# Fitting an antibody Fv to a helical site on a Devosia plasmid stabilization protein

A helical surface that mixes acidic side chains with exposed nonpolar ones poses two problems at once. A binder must cover the nonpolar groups closely, yet leave each carboxylate in water or supply it with a polar partner. The target here, a plasmid stabilization protein from Devosia, presents such a surface.

Target sequence: MTVTISEEAQGDLESIAYFIGMDNPLRAASFVEELVAHCHTLVDHPLRYPLVPDFEERNLRRMPYRGYSVFYQVTGKDVAVIHILNDARDHRTILES

Starting Fv: VH: QVQLVQSGAEVKKPGSSVKVSCKASGGLISKSIISWVRQAPGQGLEWMGWIVPISGTTNYAQKFQGRVIITADESSNTAYMELNSLKSEDTAVYYCAKEDVYPGRSGSYPYLKYTVIWGQGTMVTVSS VL: DIVLTQTPLSLPVSLGDQASISCRSSQSPSLFSFLPHLHWYLQKPGQSPKLLIYKSKNRSSGVPDRFSGSGSGTDFTLKISRVEAEDLGVYFCSQNVTFLYQTFGAGTKLELK

The two are predicted to dock like this:
Amino acid sequence: MTVTISEEAQGDLESIAYFIGMDNPLRAASFVEELVAHCHTLVDHPLRYPLVPDFEERNLRRMPYRGYSVFYQVTGKDVAVIHILNDARDHRTILES
Amino acid sequence: QVQLVQSGAEVKKPGSSVKVSCKASGGLISKSIISWVRQAPGQGLEWMGWIVPISGTTNYAQKFQGRVIITADESSNTAYMELNSLKSEDTAVYYCAKEDVYPGRSGSYPYLKYTVIWGQGTMVTVSS
Amino acid sequence: DIVLTQTPLSLPVSLGDQASISCRSSQSPSLFSFLPHLHWYLQKPGQSPKLLIYKSKNRSSGVPDRFSGSGSGTDFTLKISRVEAEDLGVYFCSQNVTFLYQTFGAGTKLELK
Repeated sequence: MTVTISEEAQGDLESIAYFIGMDNPLRAASFVEELVAHCHTLVDHPLRYPLVPDFEERNLRRMPYRGYSVFYQVTGKDVAVIHILNDARDHRTILES
Repeated sequence: QVQLVQSGAEVKKPGSSVKVSCKASGGLISKSIISWVRQAPGQGLEWMGWIVPISGTTNYAQKFQGRVIITADESSNTAYMELNSLKSEDTAVYYCAKEDVYPGRSGSYPYLKYTVIWGQGTMVTVSS
Repeated sequence: DIVLTQTPLSLPVSLGDQASISCRSSQSPSLFSFLPHLHWYLQKPGQSPKLLIYKSKNRSSGVPDRFSGSGSGTDFTLKISRVEAEDLGVYFCSQNVTFLYQTFGAGTKLELK
């Protein structure tokens, strides 16, 4: 079983790092490492987090972490992280594209 | 289009201080990260530090900690680098560089396009 | 700190030659294991540095397609397929993976034989 972070999610992580880093650069670096480490925990029991309402047909799930949401899909033995978004934002427009 | 114009060349004595200015036009320093990099004659590039002007947050290379002060004045759209206790080894061209942080669309985070603009450089000569 | 080692330090060429410049980092310059924040700059004589390649392989705006970057882990390469006179100067690799600080390689001078 592998966990893959998509190009879109990699871009999300970079943006999160710059958003936090504009005020707290040490925390930006440490927090992005925490998010990535948490993404990789999905190798174990990836179905433990619920399907996203209105996106069930796409098998989209959400793992929360400290004010952020990791959106991912499980296909067979593989996990794909699709987006990583701040909880304060409206996710629907981003997820629908 | 963004331009960075730096203050003119300076000749300084050991033990003194220098303050180099970096004025932006065509873009705001408050929407960016401003870095300072120096280059001794015939040598490579050496990062000194950066500032996020909107928050005033700074970070300095360990080599310069305690000797460098980077500041920004949003009202004049100008960043500054001050280097204290000058030594002959500080003879170099000092550059500022600006990297813009673009606003996100429709609830997205701010993002970078890796658009980096450099000033023309300021020669600082330290000699007795 | 991440130390960047460039080879060669001097690269004499004829116009039209291929050129290859190596940058090896002391540890992976990735904020995450898959996003190398390793960049390439060109400094022409008497000019400020200019960004050529960002994040290992992406050409900056206006950079000709004869420039290409590659590499992963700790080993990175800049290639120029056909050297032109405007390509002469000093090439620096750079990393800023932590968003805290930046380091540079020592530079590779691309010069005519």

All structures and binding effects described here are computed estimates that await experimental testing. Binder residues carry the label VH or VL, and unlabelled residues belong to the target. Numbering is sequential along each chain. Each design is built from, and compared with, the best so far, called the reference.

## VL F34M+N96M

VL F34M+N96M is predicted to leave the stability of the complex about unchanged. VL Met34 keeps the phenylalanine's contacts with Ile5 and Gln10 and also reaches Leu13 and Val36. However, VL Met96 gives up the asparagine's faint contact with Tyr18, and VL Leu100 leaves Pro25. Gains and losses may cancel, and the starting Fv remains the reference.

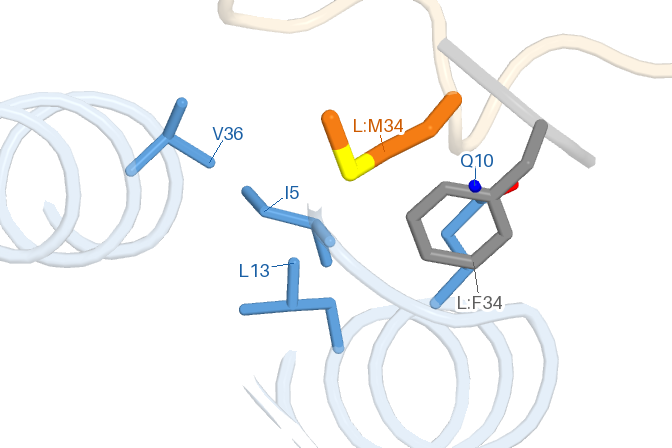
VL F34M beside target Ile5, Gln10, Leu13 and Val36 (blue), with the old side chain (gray) overlaid on the pose of the new one (orange). These views use one predicted model apiece and draw its polar contacts as dashes; the discussion ignores those that don't recur across predictions.

## VH Y109V + VL F32D

Combining VH Y109V with VL F32D is predicted to destabilize the complex. In the reference, VH Tyr109 lies against residues including Ile16, Tyr68 and Leu85 and hydrogen-bonds to the Asn86 backbone, while VL Phe32 covers Leu13, Val32 and Val36. The variant cannot be placed reliably. A carboxylate facing that nonpolar patch is a plausible cost, but its effect is not isolated.

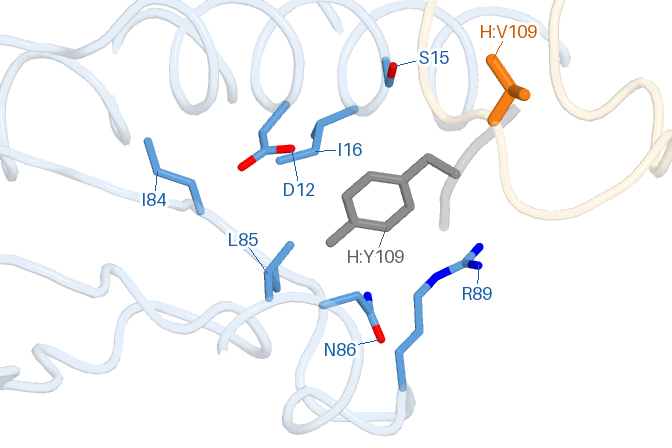
VH Y109V, superimposed on the earlier pose, near target Ile16, Leu85, Asn86 and Arg89.

## VH S55K+Y109P

VH S55K+Y109P is predicted to stabilize the complex and becomes the reference. VH Lys55 trades the serine's hydrogen bond to the Met22 backbone for packing against Met22 and a salt bridge with Asp23. Lysine suits these neighbours because its hydrocarbon stem ends in a positive charge. VH Pro109 retains only Arg89 among the tyrosine's partners, so that extensive aromatic contact appears dispensable in this combination.

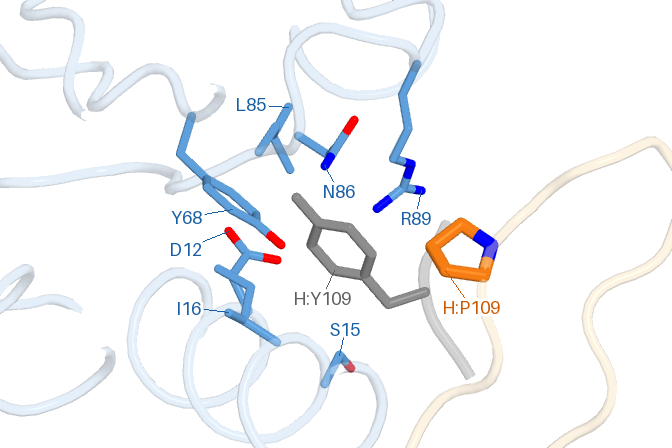
VH Y109P with target Ile16, Tyr68, Asn86 and Arg89.

## VH V52M+P110Y

Adding VH V52M+P110Y is predicted to stabilize the complex, and both mutations are kept. VH Met52 extends the valine's contact with Met22 to Tyr18 and Gly21. Where proline only grazes Ser15, VH Tyr110 makes a backbone hydrogen bond to it and rests against Tyr18 and Met22. VH Ile54 also gains Met22. The larger side chains probably help by enclosing the same nonpolar patch from two loops.

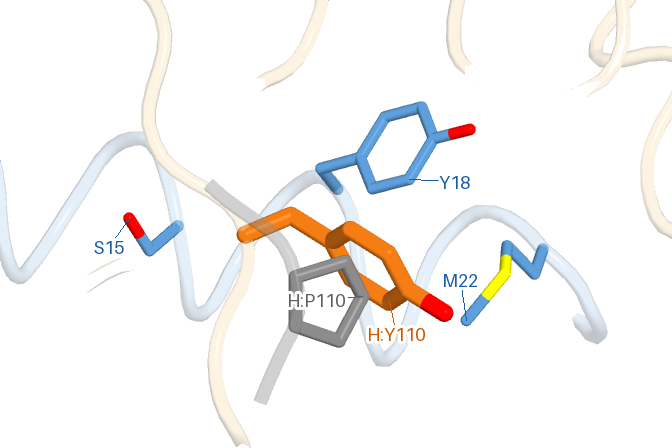
VH P110Y with target Ser15, Tyr18 and Met22.

## VH P109W+L112R

VH P109W+L112R is predicted to destabilize the complex severely. In the reference, VH Pro109 meets Arg89 and VH Leu112 meets Glu14. Arginine might seem a natural partner for that glutamate, but no dependable model of the variant emerges. Replacing a rigid proline while adding bulk and charge may disturb CDR-H3.

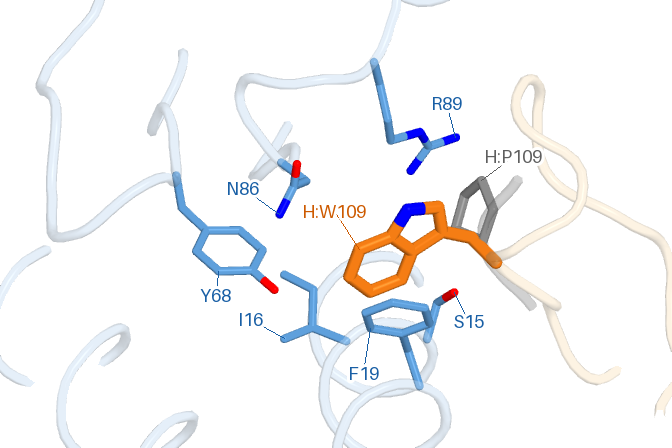
VH P109W near target Phe19, Tyr68 and Arg89.

## VL F34N+F99R

Strong destabilization is predicted for VL F34N+F99R. VL Phe34 ordinarily covers Gln10, Leu13 and Val36, and VL Phe99 covers Ala17 and Tyr18. The new arrangement is uncertain, but an amide and a charged group would probably shield these largely nonpolar surfaces less well than the rings do.

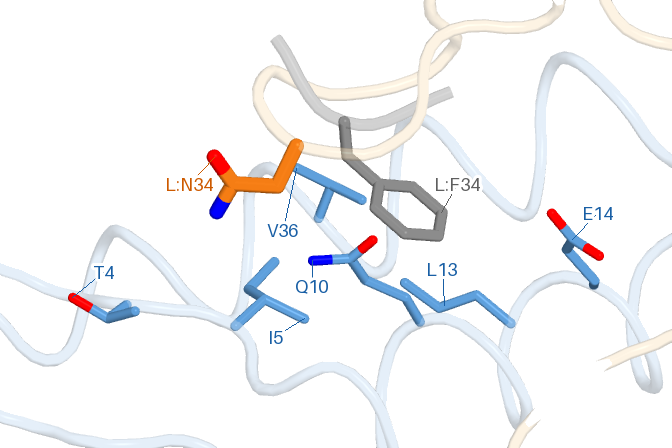
VL F34N near target Gln10, Leu13 and Val36.

## VH K55R+S106W

With VH K55R+S106W, the complex is predicted to be greatly destabilized. Arginine preserves the charge that VH Lys55 offers Asp23, although its shape differs. VH Ser106 has no lasting target contact, yet tryptophan there could crowd its loop. Without a trustworthy structure, neither explanation can be preferred.

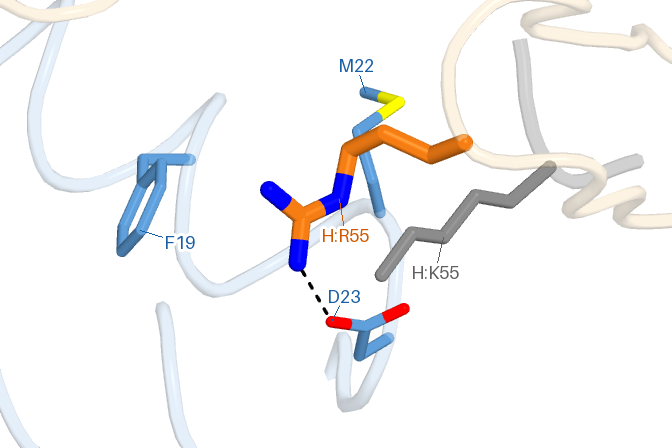
VH K55R near target Phe19, Met22 and Asp23.

## VH T58Y + VL S33T

VH T58Y with VL S33T is predicted to destabilize the complex sharply. Both original residues are peripheral: VH Thr58 brushes Pro25, and VL Ser33 brushes His40. These contacts do not explain the loss, and the variant has no reliable placement.

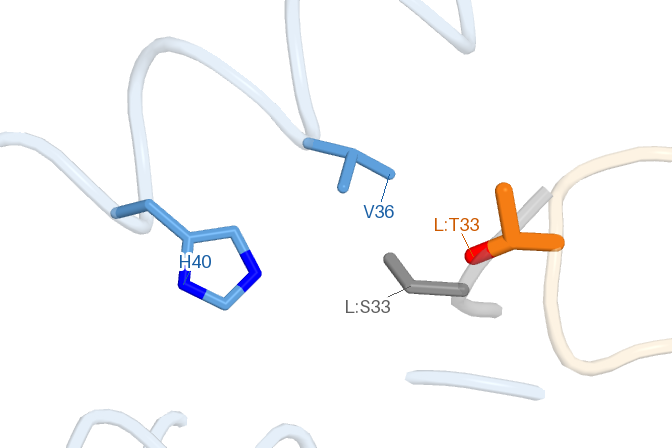
VL S33T near target Val36 and His40.

## VL L31P+T98L

The pair VL L31P+T98L is predicted to stabilize the complex and is carried forward. VL Leu98 keeps the threonine's contact with Ala29 and adds Val32, a good match for a longer aliphatic side chain. VL Pro31 merely exchanges a marginal contact with Glu33 for one with Val36. Added packing, a stiffer CDR-L1 or both could account for the gain.

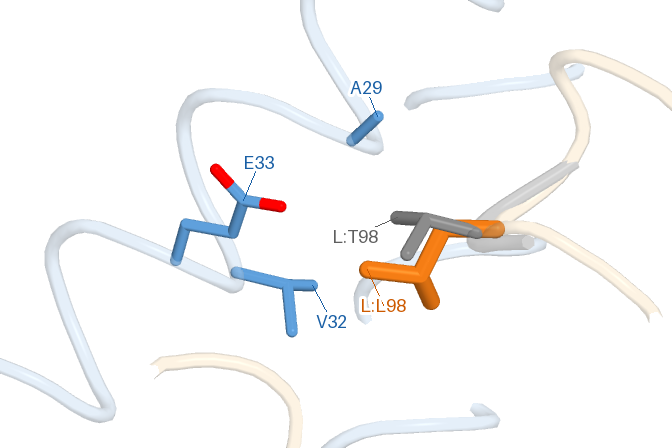
VL T98L with target Ala29, Val32 and Glu33.

## VH Y111F + VL F99L

Destabilization is predicted when VH Y111F accompanies VL F99L. VH residue 111 only skims Ser15 with or without its hydroxyl. VL Leu99, however, loses the phenylalanine's packing against Ala17 and scarcely reaches Tyr18, while VH Pro109 leaves Arg89. A broad ring may cover this part of the helix better than a branched chain.

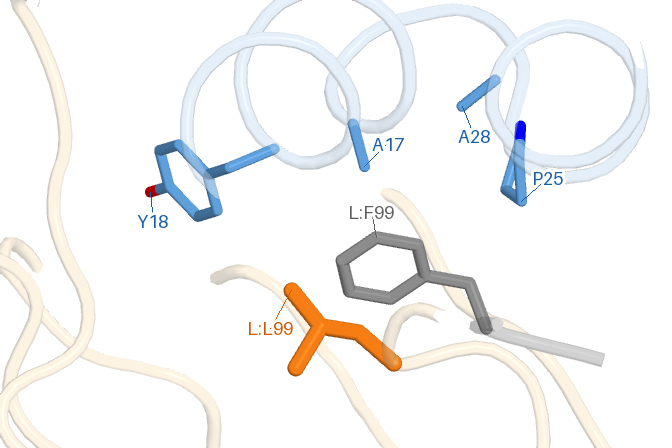
VL F99L with target Ala17, Tyr18, Pro25 and Ala28.

## VL F32L+F34L

VL F32L+F34L is predicted to stabilize the complex, giving a new reference. VL residue 32 moves from Ala37 to Glu33, VL residue 34 moves from Ile5 and Val36 to His40, and VL Pro31 now settles against Val36. The leucines remain nonpolar, and their smaller size may let CDR-L1 seat more comfortably along this helix.

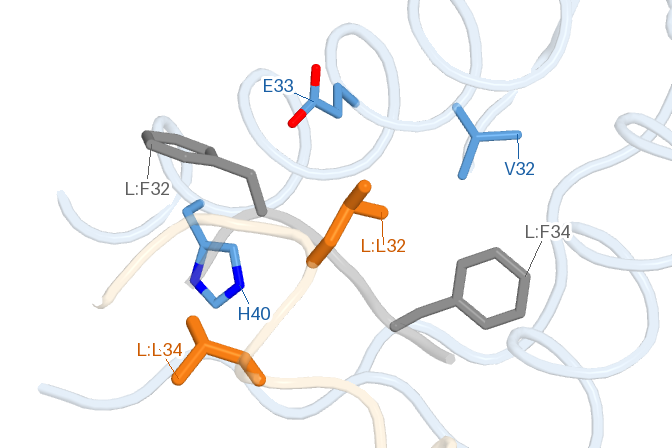
VL F32L+F34L near target Val32, Glu33 and His40, with the old binder overlaid on the new pose.

## VL H37K+F99L

VL H37K+F99L is predicted to destabilize the complex. VL His37 lightly touches Glu14, but the lysine finds no steady partner, and VL Lys57 loses its salt bridge with Glu7. This time VL Leu99 retains both Ala17 and Tyr18, so lost contact at that position cannot by itself explain both designs containing it.

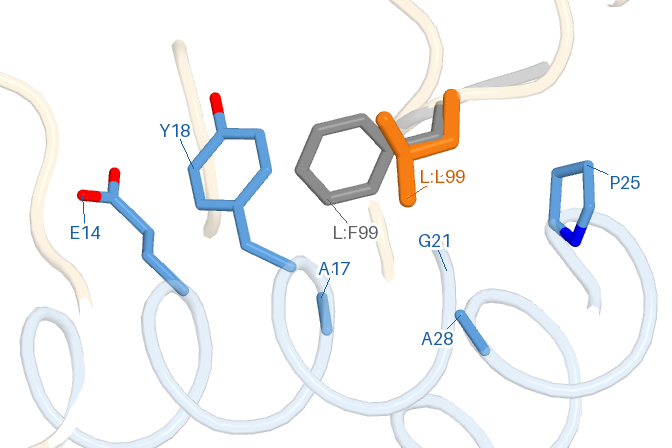
VL F99L with target Glu14, Ala17 and Tyr18.

## VH Y111F+L112A

For VH Y111F+L112A, the predicted destabilization is large. VH Phe111 exchanges the tyrosine's packing against Gly11 for a glancing contact with Ser15, and VH Ala112 loses the leucine's slight contact with Glu14. Elsewhere, VH Tyr110 releases Tyr18 and Met22, and VH Lys55 releases Met22. The mutated residues may therefore help position their neighbours.

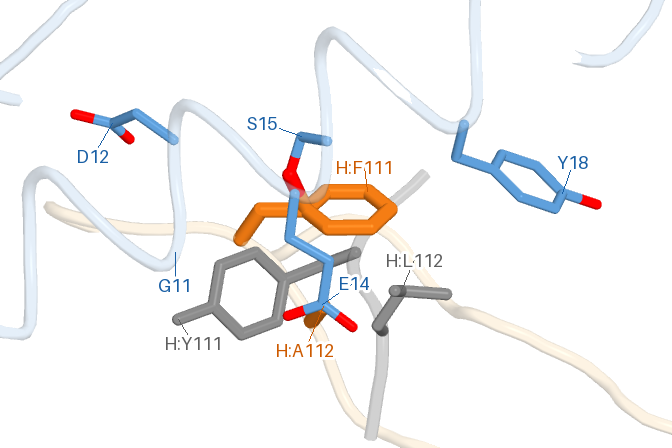
VH Y111F+L112A with target Gly11, Glu14, Ser15 and Tyr18.

## VH S108I+L112A

VH S108I+L112A is predicted to destabilize the complex. VH residue 108 stays marginal, brushing Arg89 and Ile94 instead of Ser15 and Arg89, while VH Ala112 again lacks a steady contact. VH Tyr110 loses its packing and its backbone hydrogen bond. Both designs with VH L112A disrupt this tyrosine's contacts, suggesting that the leucine supports the loop, although the mutation is never tested alone.

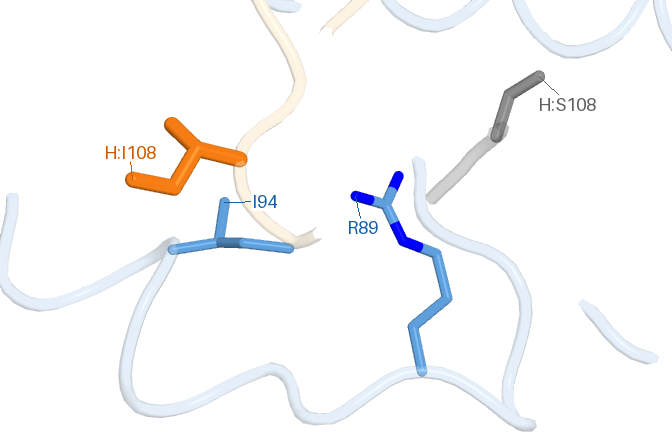
VH S108I near target Arg89 and Ile94, with the old binder overlaid on the new pose.

## VH Y110Q + VL F99Y

Together, VH Y110Q and VL F99Y are predicted to destabilize the complex greatly. VH Gln110 replaces the tyrosine's hold on Ser15, Tyr18 and Met22 with faint, scattered contacts. VL Tyr99 keeps Tyr18 but trades Ala17 for Pro25. The binder shifts, with VH Ile33 and VH Met52 leaving Tyr18 and VH Ile54 leaving Met22. Uncovering this patch is a likely cause, whichever mutation initiates it.

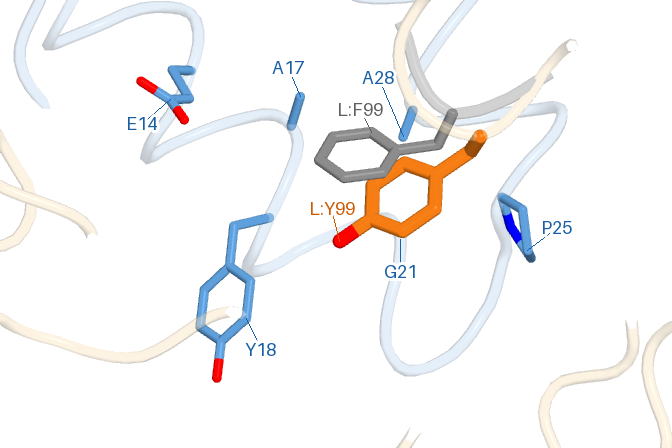
VL F99Y with target Ala17, Tyr18 and Pro25.

## VH V52M+S55K+Y109P+P110Y with VL L31P+F32L+F34L+T98L

The best design combines these retained mutations. It is predicted to form a far more stable complex than the starting Fv, with moderate confidence in the modelled interface.

Final Fv: VH: QVQLVQSGAEVKKPGSSVKVSCKASGGLISKSIISWVRQAPGQGLEWMGWIMPIKGTTNYAQKFQGRVIITADESSNTAYMELNSLKSEDTAVYYCAKEDVYPGRSGSPYYLKYTVIWGQGTMVTVSS VL: DIVLTQTPLSLPVSLGDQASISCRSSQSPSPLSLLPHLHWYLQKPGQSPKLLIYKSKNRSSGVPDRFSGSGSGTDFTLKISRVEAEDLGVYFCSQNVLFLYQTFGAGTKLELK

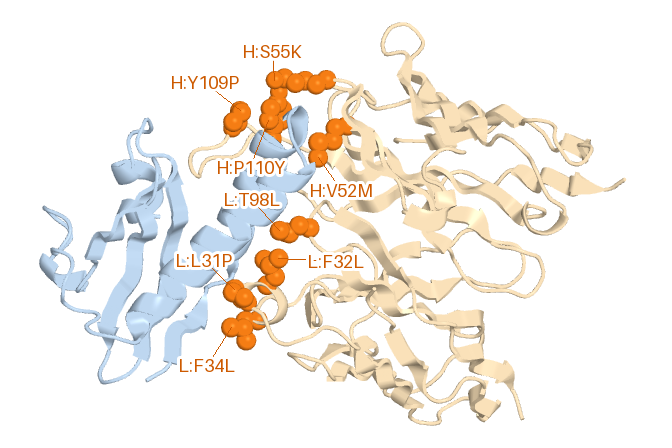
The whole final complex, with the target pale blue, the binder pale orange and the mutated side chains as orange spheres.

The predictions favor close, largely nonpolar coverage of Tyr18 and Met22. Aromatic VH Tyr110 and flexible VH Met52 span both, while VL Phe99 covers Ala17 and Tyr18. On the helix running from Ala29 to His40, they favor aliphatic side chains: proline at VL 31 and leucines at VL 32, 34 and 98. Acidic residues take well-placed polar partners, with VH Lys55 at Asp23, VL Lys57 at Glu7, and VL Lys55 and VH Tyr114 at Glu14.

The same predictions argue against polar replacements at VL 32 and 34, replacing VL Phe99 or VH Tyr110, shortening or charging VH Leu112, and introducing tryptophan at VH 106 or 109. Because every mutation is tested in a pair, each of these individual preferences remains an inference.